# Side-chain swaps in a minibinder against bacterial tRNA-specific adenosine deaminase

The target is a bacterial tRNA-specific adenosine deaminase, an enzyme that converts adenosine to inosine in tRNA.

Target sequence: MTMNHEYFMRAAIQEALKAYDEGEVPVGAVIVKEGIIIGRGYNRMEHLPDATAHAEIIAISAASSRLESWRLDECTIYVTLEPCLMCMGALMQARISSIIYGASDPRAGAVDSHYYAQEIERTYGYYPSVTPEISAHECANLLTTFFEEKRKKEKS

The site spans the target's first helix (Tyr7, Arg10, Gln14, Lys18), a strand running from Ile36 to Tyr42, and another helix bearing Ala62 and Arg66. The binder has 84 residues and meets this surface with helix 1, helix 3 and a long loop.

Starting binder: MSELEKLVRRLAAIDGLTVEELIEKALEFAEDYDGDEAFDGPPGEAPSGVEQLVDLFFYMASSPEEARRLLREELRKVREAARR

Modelled complex:
Amino acid sequence: MTMNHEYFMRAAIQEALKAYDEGEVPVGAVIVKEGIIIGRGYNRMEHLPDATAHAEIIAISAASSRLESWRLDECTIYVTLEPCLMCMGALMQARISSIIYGASDPRAGAVDSHYYAQEIERTYGYYPSVTPEISAHECANLLTTFFEEKRKKEKS
Amino acid sequence: MSELEKLVRRLAAIDGLTVEELIEKALEFAEDYDGDEAFDGPPGEAPSGVEQLVDLFFYMASSPEEARRLLREELRKVREAARR
Repeated sequence: MTMNHEYFMRAAIQEALKAYDEGEVPVGAVIVKEGIIIGRGYNRMEHLPDATAHAEIIAISAASSRLESWRLDECTIYVTLEPCLMCMGALMQARISSIIYGASDPRAGAVDSHYYAQEIERTYGYYPSVTPEISAHECANLLTTFFEEKRKKEKS
Repeated sequence: MSELEKLVRRLAAIDGLTVEELIEKALEFAEDYDGDEAFDGPPGEAPSGVEQLVDLFFYMASSPEEARRLLREELRKVREAARR
């Protein structure tokens, strides 16, 4: 038996469904250390409210509290949408070892879509491993479904 | 020690349980669990070790009944090891 990236991305997708149910853009994240989930989060920008309440930020805070440390080295984050610039900065600050993301975000993604790893590495003195597009189809469909339903409600 | 045994011990530690207690609670939880359910608990907190163990076994298994059988087998192994 092997817990693969799809297993943990499934947990991130379940977090995204909580955001969906609250009427938030459905992004979810989990942080894993040594095969166990030590932090999780989902997008809550509207409900808190808080402009910084992205799934990744909430998951980082939870994992840090669990480990009693700001350092998340040896941890992997699984997130359903490519991190934006804010969240990429937070992940780098936390010294995350690995980023696994689902859907690419050509509009706002800061990992592969709009920024160069070389410049980020120069700034922070390291760069995490990145594995894109794990369960990408499922992650993208959740976003598509959300915006289609939001558009229908606005027309009714 | 197998990777599963290492994982089970880490999960027990999350909840402050022995491995035996973890698996016993996982079996109780699993009686009504169908798989693919979101983890409970306060926003932002890690899921319980019990929930993570159940979710993993249901993911590995071909059916809910097989997941419960595998959990019962794991409990039997832990109890036998404790008698040594």

All structures and binding outcomes here come from prediction, not experiment. Each mutant is built on and compared with the working design, the best one so far. Swaps always refer to binder residues.

## Leu11Phe + Asp55Asn

Leu11, in helix 1, rests on target Ile36, while Asp55, in helix 3, hydrogen-bonds to target Tyr7 and forms a salt bridge with target Arg10. Computed binding goes down. Phe11 keeps its contact, but neutral Asn55 loses both polar links, which is the likelier cost.

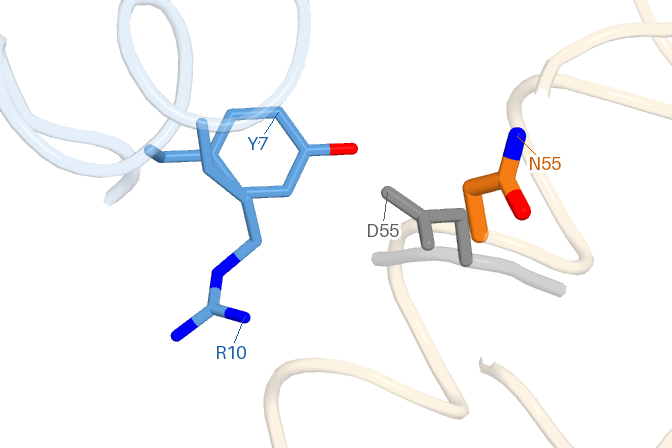
Asp55Asn beside target Tyr7 and Arg10, with the old side chain gray, the new one orange and target residues blue. Only one of the repeated predictions is pictured each time, with dashes for its possible hydrogen bonds; the description keeps to bonds found in a majority of the models.

## Phe39Lys + Ala46Val

In the loop, Phe39 lies against target Ile37 and makes backbone hydrogen bonds to target Lys18 and Arg40; Ala46 touches target Ile38. The mutant is inferior by the score. Val46 gains target Arg66, but Lys39 keeps only the Lys18 bond and brings positive charge to an already basic patch, a plausible penalty.

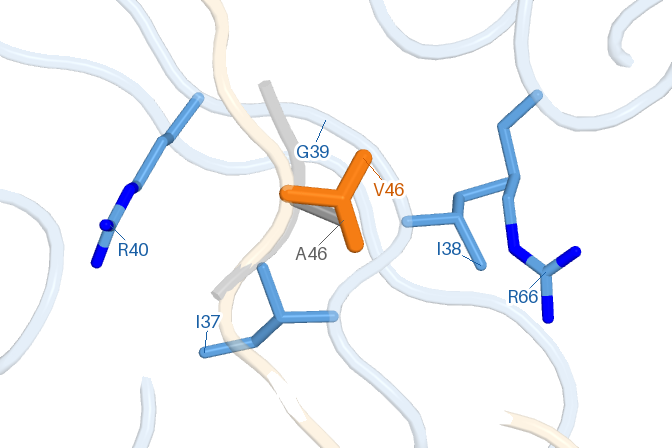
Ala46Val with target Ile37, Ile38, Arg40 and Arg66.

## Pro47Arg + Leu56His

Pro47, in the loop, sits on target Ile37 and Arg40, and Leu56, in helix 3, on target Met3 and Tyr7. Predicted affinity decreases sharply. No reliable pose emerges, though charge repulsion near target Arg40 and lost hydrophobic contact are both possible causes.

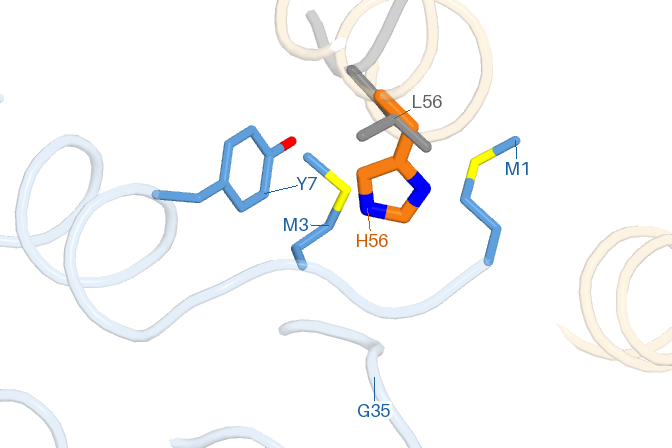
Leu56His with target Met1, Met3 and Tyr7.

## Lys25Arg + Ala46Pro

Lys25, in helix 2, has no lasting contact with the target, and Ala46 touches target Ile38. Computed binding goes up, and both swaps enter the working design. Arg25 also makes no lasting contact, whereas Pro46 reaches target Ile38, Ala62 and Arg66, and binder Gly41 gains a backbone bond to target Arg40. Proline may help by stiffening the loop, although its effect is not isolated.

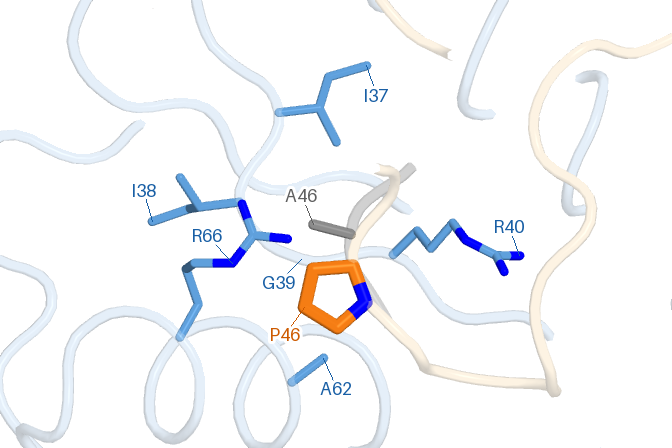
Ala46Pro with target Ile38, Ala62 and Arg66.

## Phe39Leu + Tyr59His

Phe39 contacts target Lys18, Ile37 and Arg40, and Tyr59, in helix 3, covers target Tyr7 and Arg10. This mutant is far inferior by the score. Leu39 makes backbone bonds but no longer packs against the strand, and His59 retains only target Tyr7. Both smaller side chains probably bury too little surface.

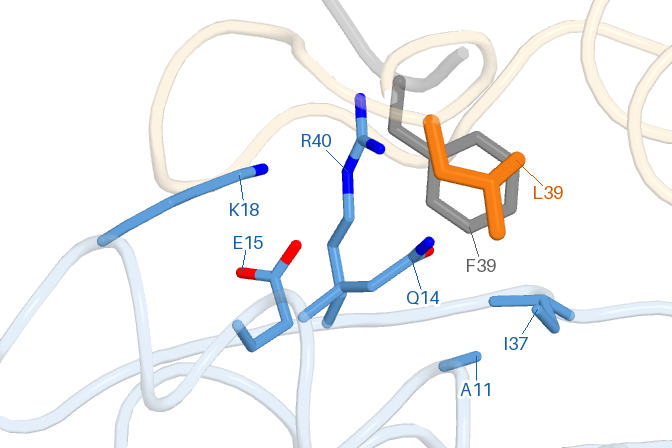
Phe39Leu with target Lys18, Ile37 and Arg40.

## Leu11Phe + Gln52Glu

Leu11 touches target Ile36, while Gln52, in helix 3, lies on target Ile37 and hydrogen-bonds to its backbone. Computed binding goes down steeply, and the binder cannot be placed with confidence. Phe11 allowed a pose earlier, so suspicion falls on Glu52, which lacks glutamine's hydrogen-bond donor and would put a charge against a hydrophobic residue.

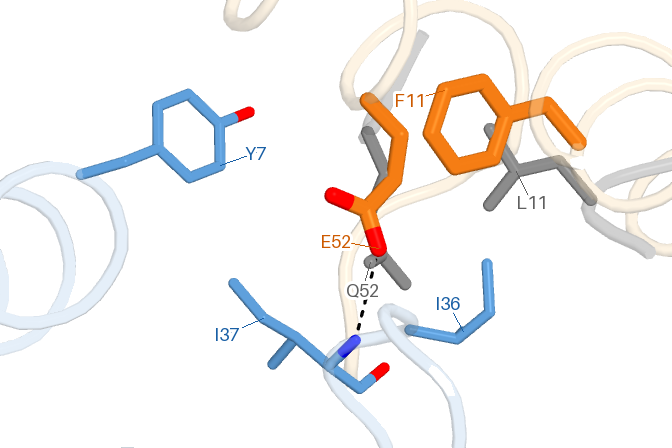
Gln52Glu and Leu11Phe with target Tyr7, Ile36 and Ile37.

## Gly44Gln + Pro46Ile

Gly44, in the loop, grazes target Arg40, Ile58 and Ala62, and Pro46 meets target Ile38, Ala62 and Arg66. Predicted affinity decreases. Gln44 adds no firm contact, Ile46 loses target Ala62, and binder Gly41 loses its backbone bond. Replacing both glycine and proline may disturb the loop's shape.

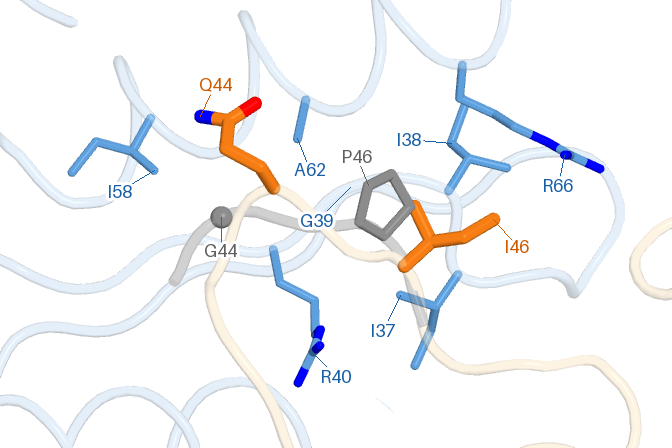
Pro46Ile and Gly44Gln with target Ile38, Arg40, Ile58, Ala62 and Arg66.

## Glu3Met + Gly44Trp

Glu3, in helix 1, only brushes target Met1, and Gly44 lies lightly against target Arg40, Ile58 and Ala62. The result is a large decrease in predicted affinity. Met3 in the binder finds no stable partner, and Trp44 merely skims target Ala62. The contacts explain little, but this part of the loop may need glycine's flexibility.

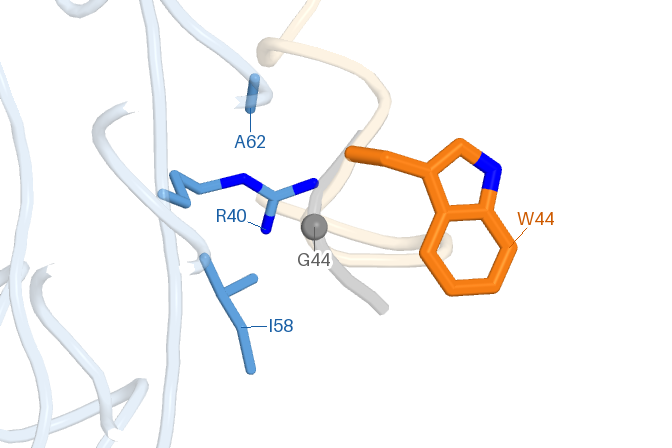
Gly44Trp with target Arg40, Ile58 and Ala62.

## Glu37Asp + Gly41Arg

In the loop, Glu37 forms a salt bridge with target Lys18 while lying near target Glu15, and Gly41 bonds through its backbone to target Arg40. Computed binding goes down markedly. The shorter Asp37 loses the bridge, Arg41 sits near the like charge of target Arg40, and binder Phe39 loses two anchors. Either swap could displace the loop.

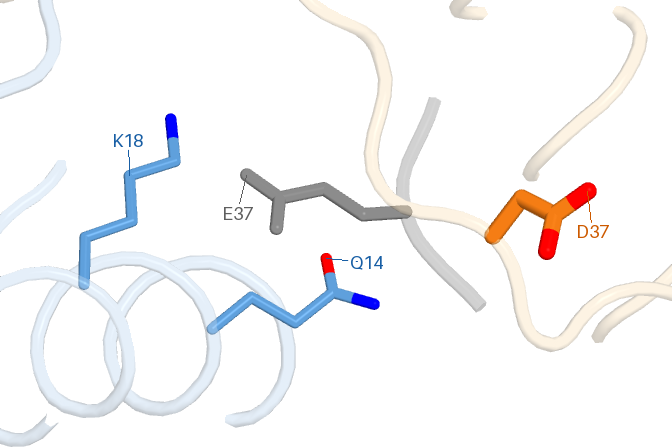
Glu37Asp with target Gln14 and Lys18.

## Gly41Lys + Pro46Gly

Gly41 holds target Arg40 by a backbone bond, and Pro46 nestles among target Ile38, Ala62 and Arg66. By the score, the mutant is much inferior. Lys41 hardly meets the target, and Gly46 trades all that packing for one backbone bond to target Arg66, probably loosening the loop.

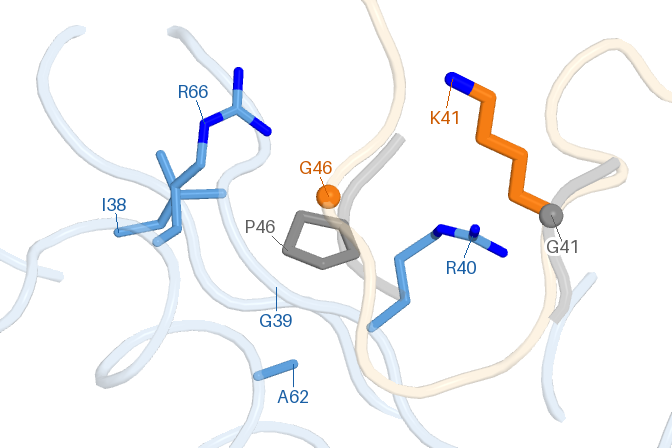
Pro46Gly and Gly41Lys with target Ile38, Arg40, Ala62 and Arg66.

## Gly41Glu + Tyr59Asp

Gly41 bonds to target Arg40, and Tyr59 lies across target Tyr7 and Arg10. Predicted affinity decreases greatly, with no dependable pose. Acidic side chains might seem suited to nearby arginines, but any attraction apparently cannot make up for losing the glycine, the aromatic ring or both.

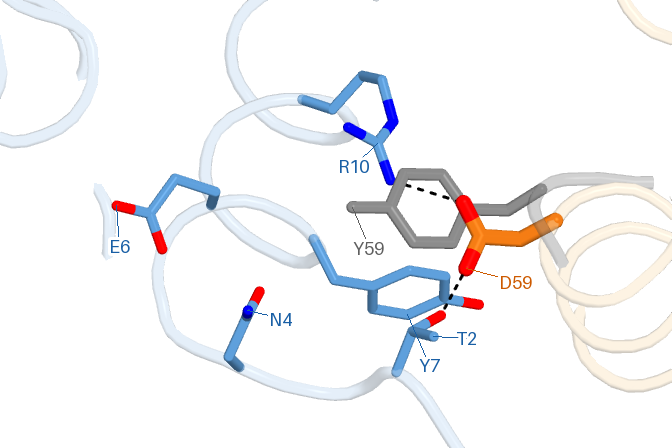
Tyr59Asp with target Glu6, Tyr7 and Arg10.

## Gln52Phe + Leu56Gln

Gln52 hydrogen-bonds to the backbone of target Ile37, and Leu56 rests on target Met3 and Tyr7. Computed binding goes down by a wide margin. Phe52 touches target Tyr7, Phe8, Ile36 and Ile37 but cannot make the hydrogen bond, while Gln56 keeps the same neighbors with a polar side chain. The wider contact seems not to repay these changes in chemistry.

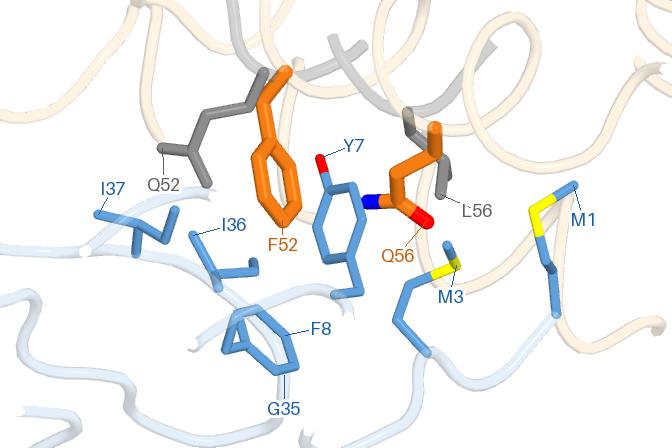
Gln52Phe and Leu56Gln with target Met3, Tyr7, Phe8, Ile36 and Ile37.

## Ile14Phe + Leu56Pro

Ile14, in helix 1, touches target Ile36, and Leu56 touches target Met3 and Tyr7. The mutant is superior by the score and becomes the working design. Phe14 spans target Ile36, Ile38 and Arg66, with a backbone bond to the last, and Pro56 adds target Met1. Both extend nonpolar contact, which may outweigh proline's usual strain in a helix.

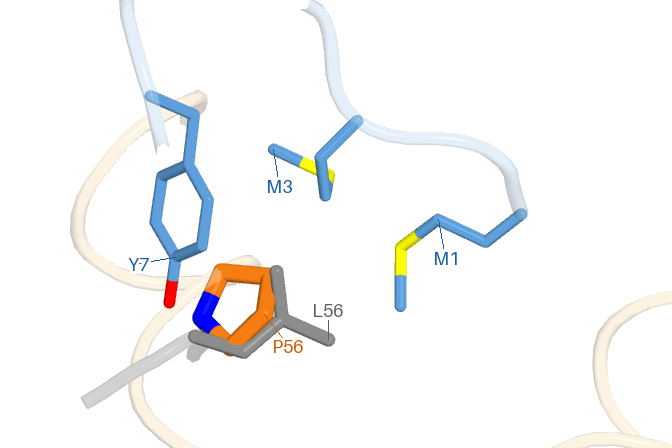
Leu56Pro with target Met1, Met3 and Tyr7.

## Phe14Val + Pro56Leu

Phe14 covers target Ile36, Ile38 and Arg66, and Pro56 meets target Met1, Met3 and Tyr7. Predicted affinity decreases. Val14 scarcely reaches the target, and the restored Leu56 loses target Met1. This is consistent with a benefit from bulk at position 14, but does not separate the two positions.

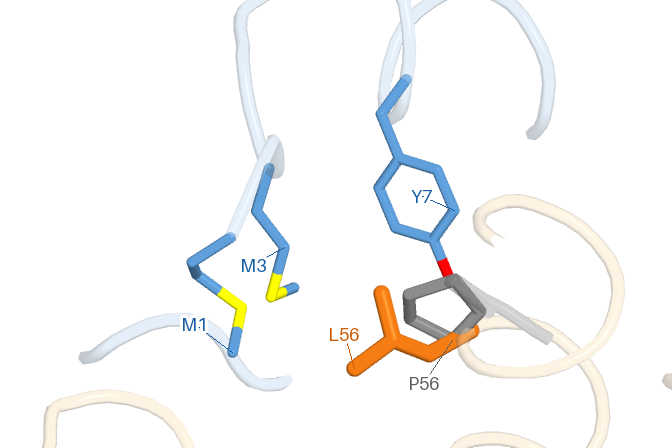
Pro56Leu with target Met1, Met3 and Tyr7.

## Pro43Tyr + Pro47Asp

In the loop, Pro43 lies on target Tyr42 and Arg44, and Pro47 on target Ile37 and Arg40. Computed binding goes down. Tyr43 adds target Ile58 and a hydrogen bond, and Asp47 forms a salt bridge with target Arg40. However, both Asp47 and binder Phe39 lose target Ile37, and that nonpolar cover may matter more.

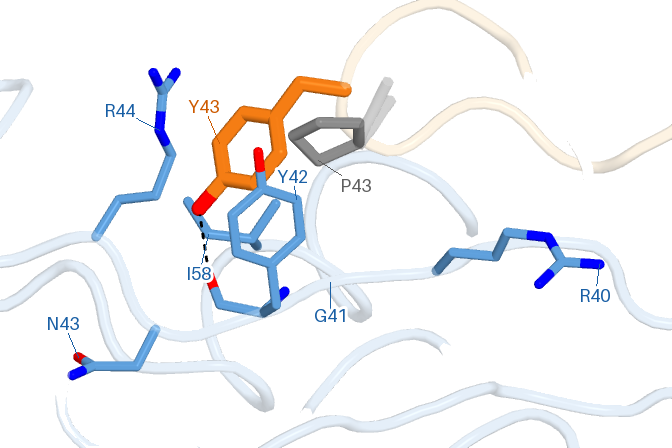
Pro43Tyr with target Tyr42, Arg44 and Ile58.

## Pro47Glu + Pro56Glu

Pro47 contacts target Ile37 and Arg40, and Pro56 contacts target Met1, Met3 and Tyr7. Predicted affinity decreases strongly. Glu47 pairs with target Arg40, but it and binder Phe39 leave target Ile37, while Glu56 sets a charge against target Met3 and Tyr7. Again, a new salt bridge appears to be poor compensation for hydrophobic contact.

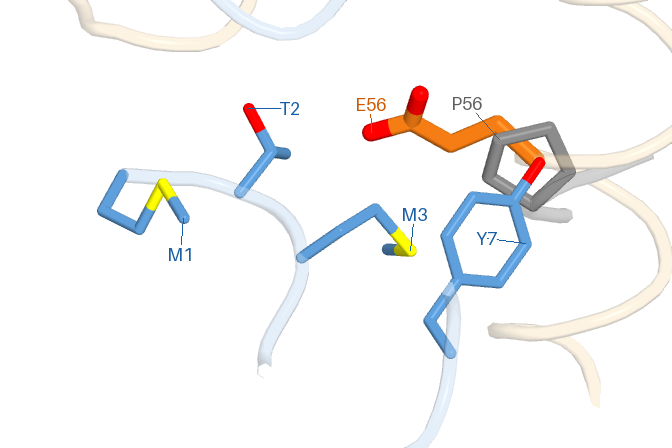
Pro56Glu with target Met1, Met3 and Tyr7.

## Gly41Trp + Tyr59Thr

Gly41 now makes its backbone bond to target Lys18, and Tyr59 spans target Met3, Tyr7 and Arg10. The score rates this mutant far inferior. Trp41 leans on target Arg40 but loses the bond, and Thr59 reaches only target Tyr7. A distorted loop and reduced helix coverage may both contribute.

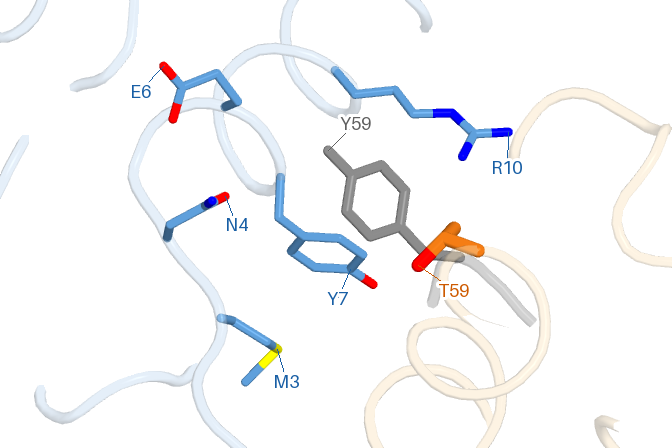
Tyr59Thr with target Met3, Tyr7 and Arg10.

## Asp40Tyr + Gln52Ala

Asp40, in the loop, bonds through its backbone to target Arg40, and Gln52 bonds to the backbone of target Ile37. Computed binding goes down sharply, leaving no trustworthy pose. Alanine cannot supply the side-chain hydrogen bond, a likely cause, though removing an acid near target Arg40 may also count.

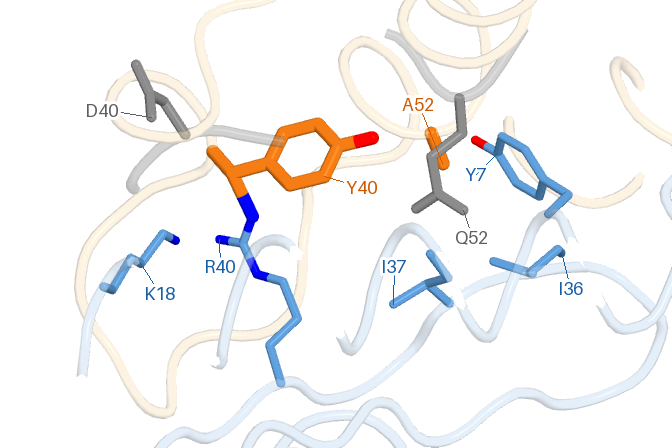
Asp40Tyr and Gln52Ala with target Lys18, Ile37 and Arg40.

## Ala38Val + Pro43Val

Ala38, in the loop, is in faint contact with target Arg10 and Gln14, and Pro43 rests on target Tyr42 and Arg44. Predicted affinity increases, and both swaps are kept. Val38 packs against target Gln14, Val43 retains proline's partners, and binder Gly44 gains a backbone-to-backbone bond with target Arg40. The loop may fit better overall, even though binder Phe39 loses some packing.

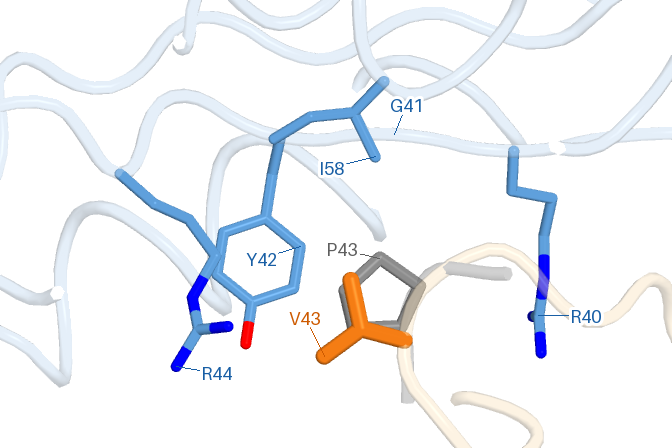
Pro43Val with target Arg40, Tyr42 and Arg44.

## The final design

The best design carries Ile14Phe + Lys25Arg + Ala38Val + Pro43Val + Ala46Pro + Leu56Pro. It is far superior to the start by the score, and its interface is predicted with confidence.

Final binder: MSELEKLVRRLAAFDGLTVEELIERALEFAEDYDGDEVFDGPVGEPPSGVEQLVDPFFYMASSPEEARRLLREELRKVREAARR

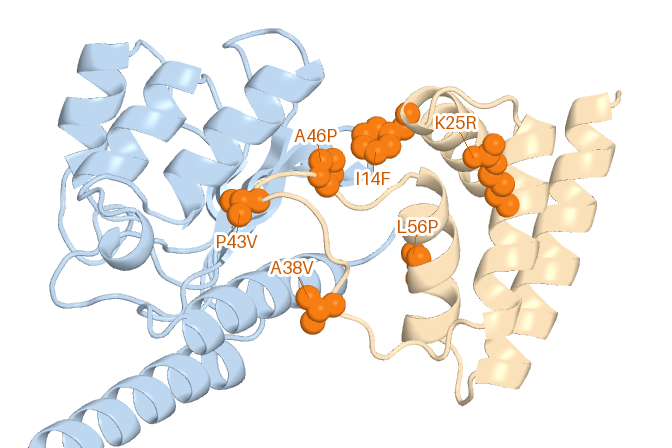
The whole final complex, with the target pale blue, the binder pale orange and side chains that differ from the start as orange spheres.

## What the target wants from a binder

Because the swaps come in pairs, preferences at single positions are inferences. The predictions favor nonpolar cover of the target's Ile36 to Ile38 stretch, supplied by binder Leu7, Leu11, a large Phe14, Pro46 and Pro47. From helix 3, they favor Gln52 bonding to the backbone of target Ile37, an acidic Asp55 against target Tyr7 and Arg10, a nonpolar residue such as proline at 56, and the broad ring of Tyr59.

In the binder's loop, the predictions favor valines at 38 and 43, phenylalanine at 39 and glycines at 41 and 44, an arrangement that lets the backbone bond to target Lys18 and Arg40. They disfavor adding side chains at those glycines, placing positive charge near target Arg40, putting polar residues at 56, shrinking residue 59, and giving up the Gln52 hydrogen bond or the Pro47 packing in exchange for new contacts.